Biochemist: How does a protein grip a patch where tryptophan and valines lie among charged side chains and exposed backbone? That is the problem at this site on thioredoxin.

The target sequence: MSQNELKFTNETINSATNVLVAVKATWCGPCQTLTPILEELQSEGHPIYLLDADEHGDFVGMNAIRSVPTMIVFRNGQEVTRTSGLKTKEEIVQLLNKE

The starting minibinder: NNKKKFSKKDLKKIARRIFFYLAPNHESMSYDDLMEAIEEAIEEADPESAKKLKKIKKIAKKYIKKVEKLDKDDPESEDLADEAYEEINKIIYQ

The predicted pose of the binder on its target:
């Protein structure tokens, strides 16, 4: 089990200057296309966490997530934007860099 | 003997899939995939869990019929998804 999965908490969001949290599910078709894009961005050093909706039901409820995939950008503990559905690598980077 | 007792967490996973199916995100899974997942759960469930799953399946079909009557992007689909989830929760916690 990765150290990042063990450490994802509200403190992860609250302590991060910039973080994207992507909520996905194994049964979700568009998520299958999005996941490798997000994993590539993670490997490039982008602050991205992938959460499975079936394993993080509390996060889904607390953040009123009504569809998958959904991506939320937090800065210093505050939600600044969210989007649902499939996005390109460039669109995801733009979300993280949005002024 | 090989039948599974579905916990509340297990049943909530199915409820969540039904919720995401009903909400306006029509490409996350197909009707056939959703029904197959529920039928597989019923087949592996012990008798008491299967009773709950069959009731949940009936609720899902009822709300799917209601959503199918709506125009595309009708916001009532979100209300119907919420209603379905609440109705399913009553089954889970009885």
């Amino acid at each position: 089990m990765s150290q990042n999965e063990l450490k994802f908490t509200n403190e992860t969001i609250n302590s991060a200057t910039n973080v994207l949290v992507a909520v996905k599910a194994t049964w979700c078709g568009p998520c299958q296309t999005l996941t490798p894009i997000l994993e590539e961005l993670q490997s490039e050093g982008h602050p991205i966490y992938l959460l499975d909706a079936d394993e993080h039901g509390d996060f889904v409820g607390m953040n009123a997530i009504r569809s998958v995939p959904t991506m939320i950008v937090f800065r210093n503990g505050q939600e600044v934007t969210r989007t649902s559905g499939l996005k390109t690598k460039e669109e995801i980077v733009q979300l993280l860099n949005k002024e | 003997n090989n039948k599974k007792k579905f916990s509340k967490k297990d049943l909530k996973k199915i409820a969540r899939r039904i919720f995401f199916y009903l909400a306006p995100n029509h490409e996350s899974m197909s009707y056939d995939d959703l029904m197959e997942a529920i039928e597989e759960a019923i087949e592996e469930a012990d008798p008491e869990s299967a009773k709950k799953l069959k009731k949940i399946k009936k609720i899902a079909k009822k709300y799917i019929k209601k959503v199918e009557k709506l125009d595309k992007d009708d916001p009532e689909s979100e209300d119907l998804a919420d209603e379905a989830y609440e109705e399913i929760n009553k089954i889970i916690y009885q």

Structural biologist: Every structure and outcome here is predicted, and none is measured. Each trial mutates the template, meaning the best design so far, and is compared with it.

Biochemist: In E43K+E78D, binder E43 has no steady contact, while E78 makes a backbone hydrogen bond to target R66. Is predicted binding stronger or weaker?

Structural biologist: About equal, so the template stays. The shorter D78 keeps that bond and adds packing and a salt bridge with R66, to no evident benefit.

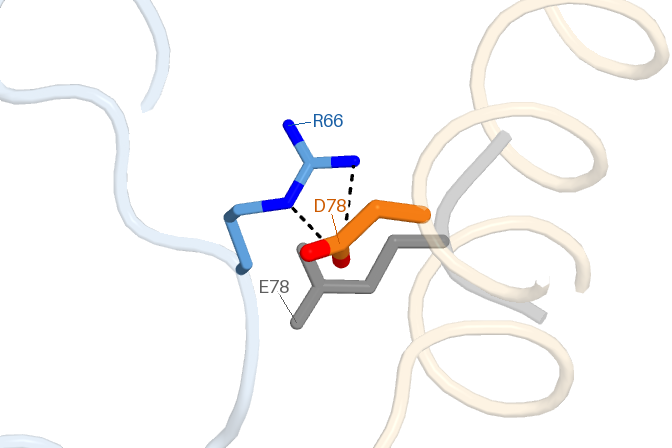
E78D beside target R66, with the old side chain gray, the new orange and the target blue. Each close-up shows one of several predicted models, with close polar atoms joined by dashes; only those that persist from model to model count as bonds in the text.

Biochemist: K13E+F20N+M29R changes K13, beside target D54 and E55; F20, against target W27 and R66 to V68; and M29, also on W27. Tighter or looser?

Structural biologist: Far looser, by prediction, with no reliable pose. Lost hydrophobic packing and an acid facing acids could both contribute.

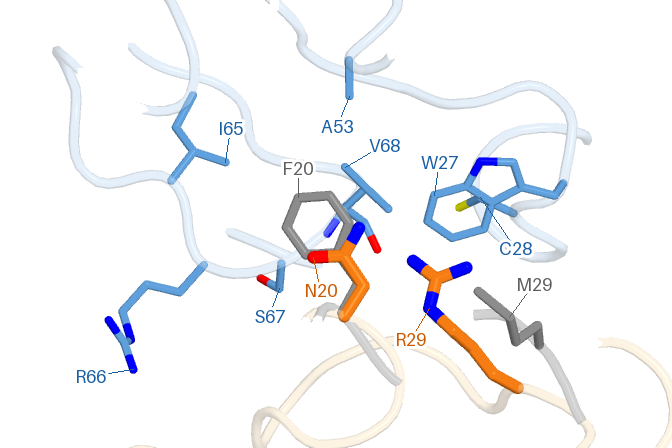
F20N and M29R, overlaid on the earlier pose, near target W27 and V68.

Biochemist: E39D+E78D shortens binder E39, which lacks a target partner, and again the acid beside target R66. Is a gain expected?

Structural biologist: No, it is neutral. D78 again forms its salt bridge, and D39 stays out of contact.

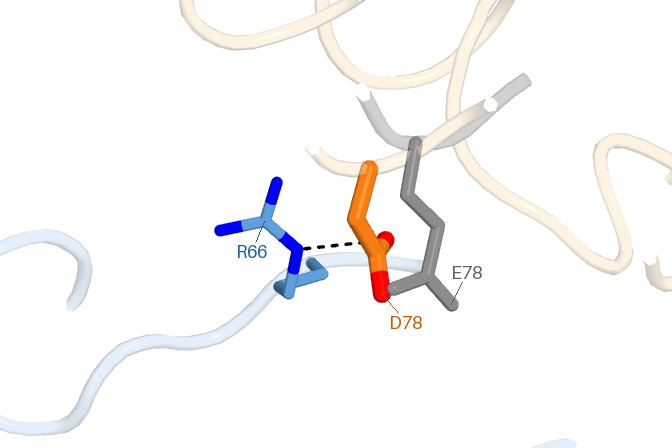
E78D beside target R66.

Biochemist: R16A+F20L+N25H alters F20 along with R16, paired with target D54, and N25, against target S67. Does it weaken predicted binding?

Structural biologist: Yes, greatly, and no dependable pose emerges. Alanine cannot form the salt bridge, and leucine may substitute poorly for a flat ring.

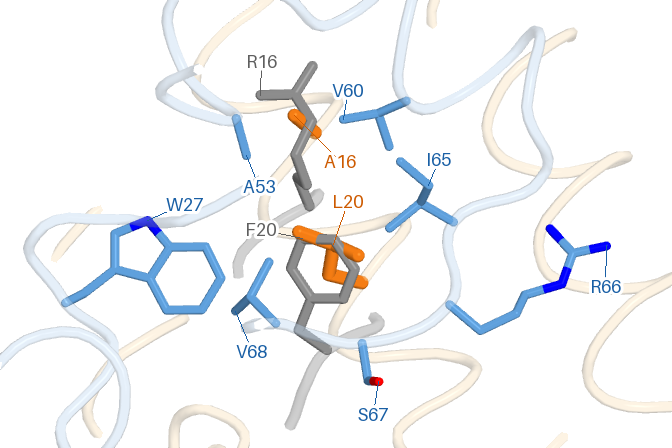
F20L and R16A near target W27, V60 and V68.

Biochemist: In A23Y+S28A+M29Q, A23 grazes target R66, loop residue S28 bonds backbone to backbone with target G29, and M29 rests on target W27. How does the computed favourability of binding change?

Structural biologist: It rises, and this becomes the template. Y23 packs against R66, A28 keeps the backbone bond and adds target C28, and Q29 stays on W27. The added packing may outweigh the salt bridges lost by binder R17 and D82.

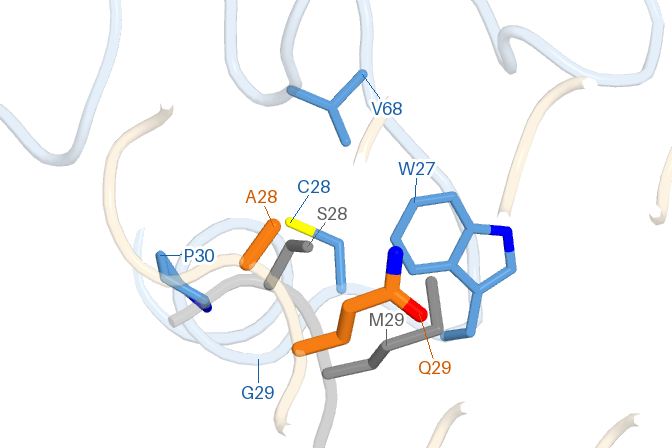
S28A and M29Q beside target W27, C28 and G29.

Biochemist: In F19L+E78D, F19 leans on target R66, which E78 now only brushes. Stronger or weaker?

Structural biologist: Predicted stronger, and both mutations carry forward. L19 has no steady contact, while D78 forms a salt bridge with R66. Earlier variants containing E78D are neutral, so the gain may depend on L19 or the changed surroundings.

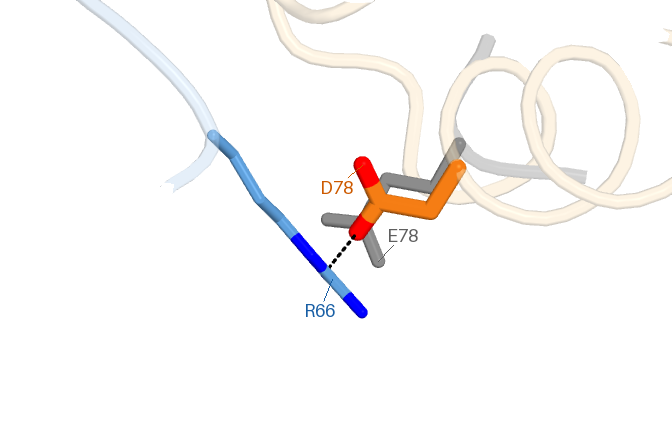
E78D next to target R66.

Biochemist: A28G+Q29D changes the binder loop lying against target W27, C28 and G29. Is the modelled hold tighter or looser?

Structural biologist: Looser. Both positions lose contact and the pose shifts, although binder K9 gains a salt bridge with target E55. Glycine may slacken the loop, and aspartate may suit the tryptophan poorly.

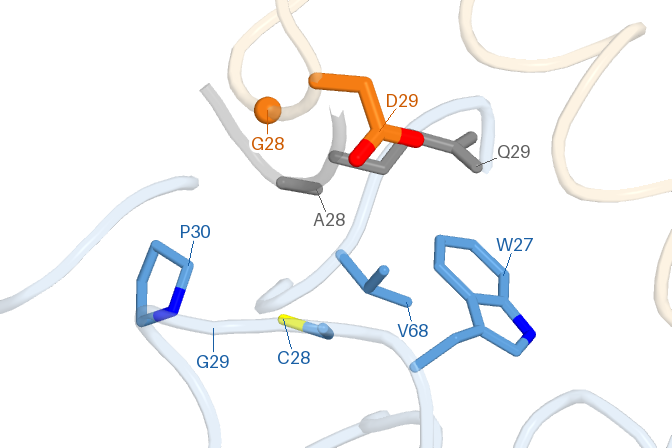
A28G and Q29D near target W27, C28 and G29.

Biochemist: A28S+Q29M+Y85R restores those loop residues and replaces Y85, which has no steady contact. Does it count as a predicted gain?

Structural biologist: No, a large loss. S28 touches target C28 and V68, M29 touches W27, and R85 finds no partner. The missing backbone bond to target G29 may matter, as may an effect of R85 on the binder's fold.

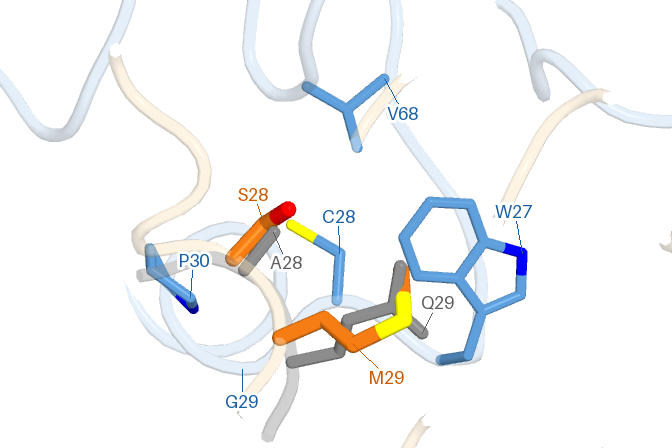
A28S and Q29M near target W27, C28 and V68.

Biochemist: F20H+Y23Q+A28F replaces the ring on target W27, the tyrosine on target R66 and the alanine on target C28. Is this a weaker binder?

Structural biologist: Yes, predicted to be much weaker, with no trustworthy placement. Histidine is more polar than phenylalanine, and a ring at 28 may crowd the loop.

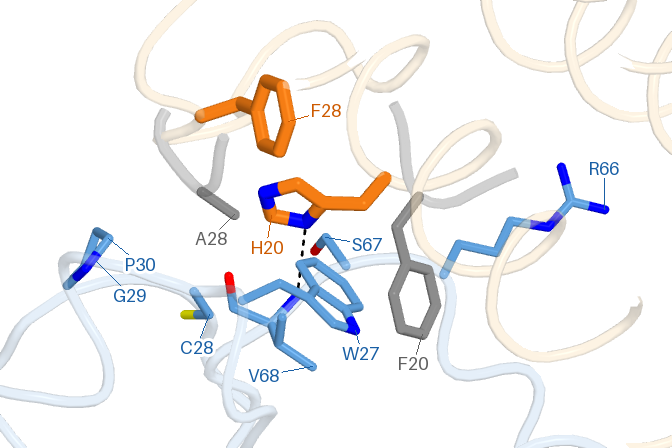
F20H and A28F near target W27, C28 and R66.

Biochemist: In R17F+E27R, binder R17 lies against target W27, and binder E27 skims target P30. What happens to predicted favourability?

Structural biologist: It falls sharply, leaving the pose uncertain. Arginine's flexible stem may fit the tryptophan better than a ring, though the charge reversal could also be responsible.

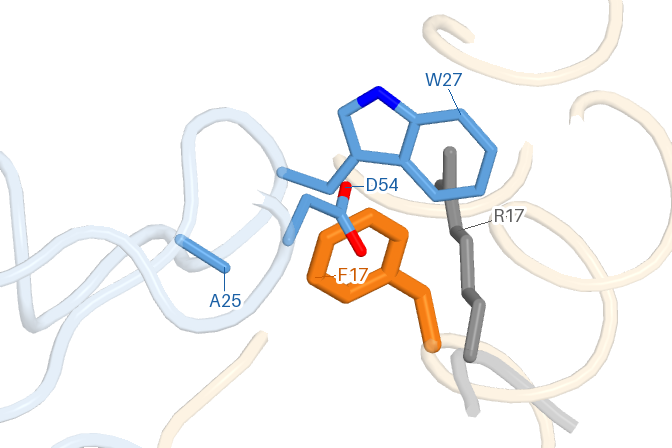
R17F near target A25, W27 and D54.

Biochemist: R17L+Y23T+A28Q changes residues touching target W27, R66 and C28, respectively. Stronger or weaker?

Structural biologist: Far weaker in the prediction, without a settled pose. Glutamine may be too large at 28, and leucine lacks arginine's reach and charge.

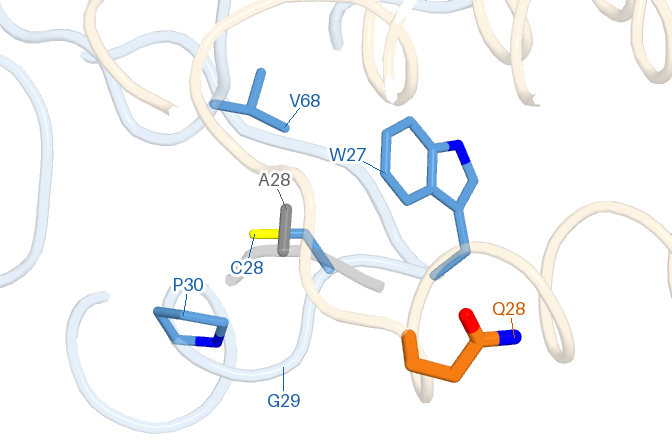
A28Q, overlaid on the earlier pose, near target C28 and G29.

Biochemist: R17Y+E27A revisits the residues by target W27 and P30. Is binding expected to tighten or loosen?

Structural biologist: To loosen greatly. Y17 still meets W27, and binder K9 and R16 gain contacts, but A28 loses both target C28 and the bond to G29. Dislodging that loop plausibly costs more than the additions repay.

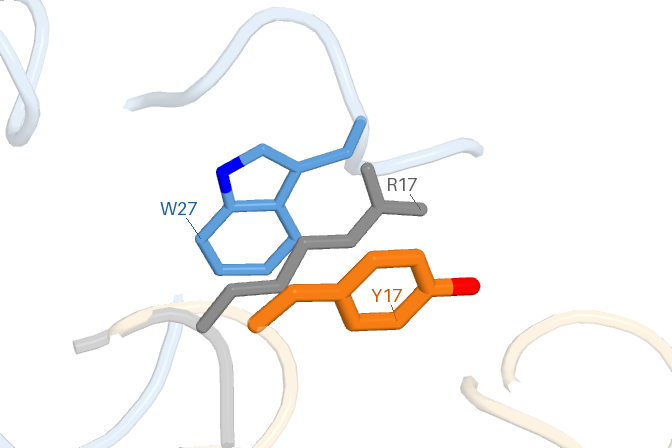
R17Y beside target W27.

Biochemist: In K13A+P24G+Y31K, K13 rests on target D54, while P24 and Y31 have no steady partners. Is this a gain of binding?

Structural biologist: Yes, a predicted gain, and it becomes the template. A13 still touches D54, binder K9 pairs with target E55, and R16 reaches target V60. A smaller residue at 13 may let the first helix settle, but the other mutations could act indirectly.

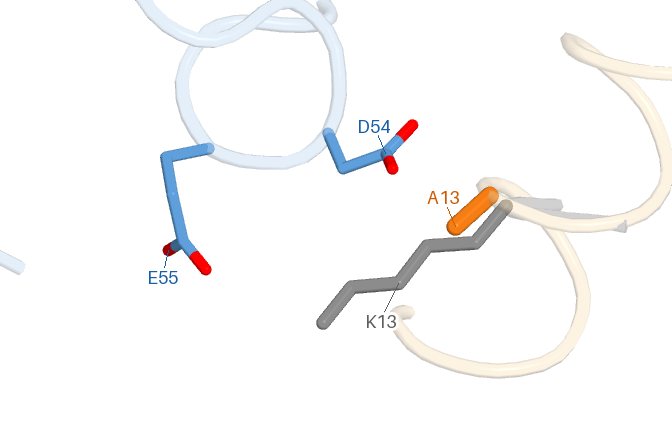
K13A beside target D54 and E55.

Biochemist: Take R16E+F20K+E27R. R16 contacts target A53, D54 and V60; F20 now also reaches A53 and V60; E27 brushes target P30. Does predicted binding weaken?

Structural biologist: Yes, severely, with no credible pose. Glutamate probably repels D54, and lysine would bring charge into a largely nonpolar spot.

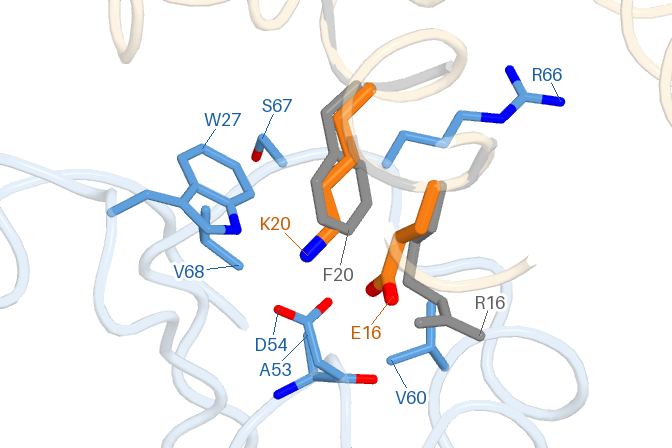
F20K and R16E, overlaid on the earlier pose, near target W27, D54 and V60.

Biochemist: R16Y+Y23S replaces R16, with its salt bridge to target D54 and hydrogen bond to the A53 backbone, and Y23, on target R66. How does computed favourability respond?

Structural biologist: It goes up, and both enter the template. Y16 lies on target G57, V60 and G61, S23 hydrogen-bonds to R66, and binder K12 gains a salt bridge with target D58. Glycines leave a helix surface open, which probably suits a flat ring, though neither mutation is tested alone.

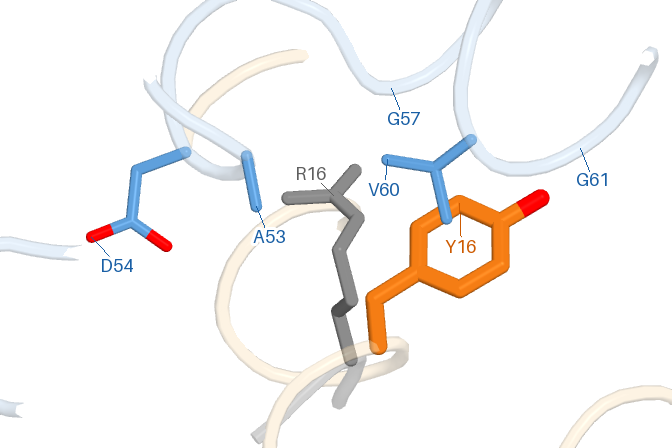
R16Y near target D54, G57, V60 and G61.

Biochemist: In F20R+A28G, F20 sits among target W27, V60, I65 and V68, and A28 touches target C28. Stronger or weaker?

Structural biologist: Predicted far weaker, with no convincing pose. Burying a charge is probably costly, and glycine removes the methyl group at 28.

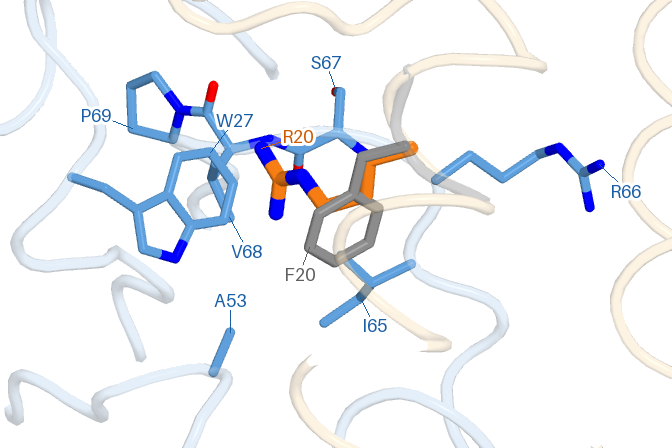
F20R, overlaid on the earlier pose, near target W27, I65 and V68.

Biochemist: In K5S+Q29M, K5 has no steady contact and Q29 lies on target W27. Tighter or looser?

Structural biologist: Looser, as modelled. M29 still touches W27, S5 remains unengaged, and binder R17 gains a salt bridge with target D54. The contacts do not explain the loss.

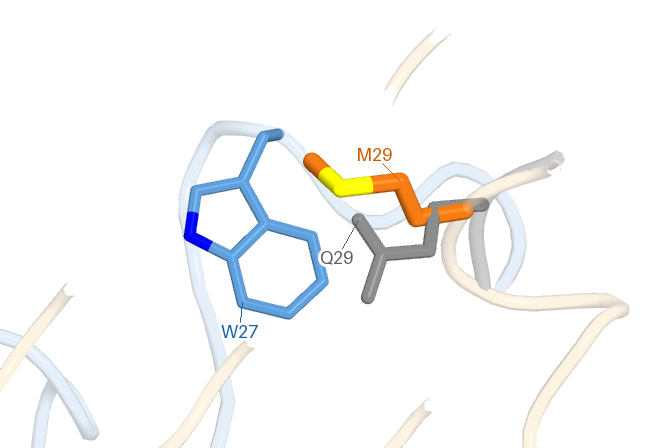
Q29M beside target W27.

Biochemist: F20Y+A28L adds a hydroxyl to the ring by target W27 and V68, and enlarges the residue on target C28. Should we expect a gain?

Structural biologist: No, a large predicted loss, with the pose unresolved. Either position may lack room for the extra atoms.

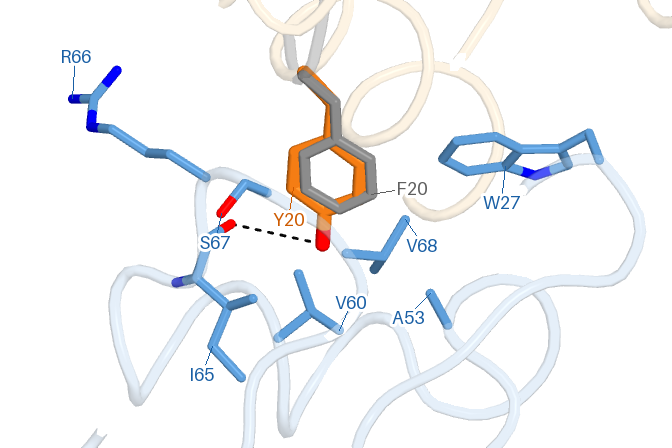
F20Y near target W27, V60, I65 and V68.

Biochemist: Which design is best overall?

Structural biologist: The one carrying K13A+R16Y+F19L+A23S+P24G+S28A+M29Q+Y31K+E78D. It is predicted to bind far better than the start, with a confidently modelled interface.

Its sequence: NNKKKFSKKDLKAIAYRILFYLSGNHEAQSKDDLMEAIEEAIEEADPESAKKLKKIKKIAKKYIKKVEKLDKDDPESDDLADEAYEEINKIIYQ

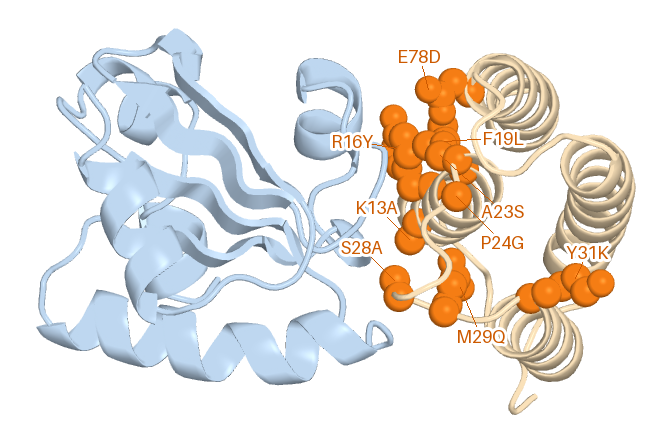
The final complex, with the target pale blue, the binder pale orange and side chains differing from the start as orange spheres.

Biochemist: So what does this target want from a binder?

Structural biologist: The predictions favor phenylalanine at binder position 20, nestled among target W27, A53, V60 and I65 to V68. Around it, they favor tyrosine at 16 on the glycine-bearing target helix, R17 and Q29 against target W27, and small alanines at 13 and 28, against target D54 and C28.

Polar contacts complete the site. Binder D78 and D82 pair with target R66, which S23 hydrogen-bonds and L19 touches in the final model. Binder N25 bonds to the backbone of target V68, while K9 and K12 meet target E55 and D58.

The predictions argue against replacing F20 or R17, putting glycine or bulk at 28, or using methionine or aspartate at 29. Those mutations always come with others, so their individual blame remains an inference.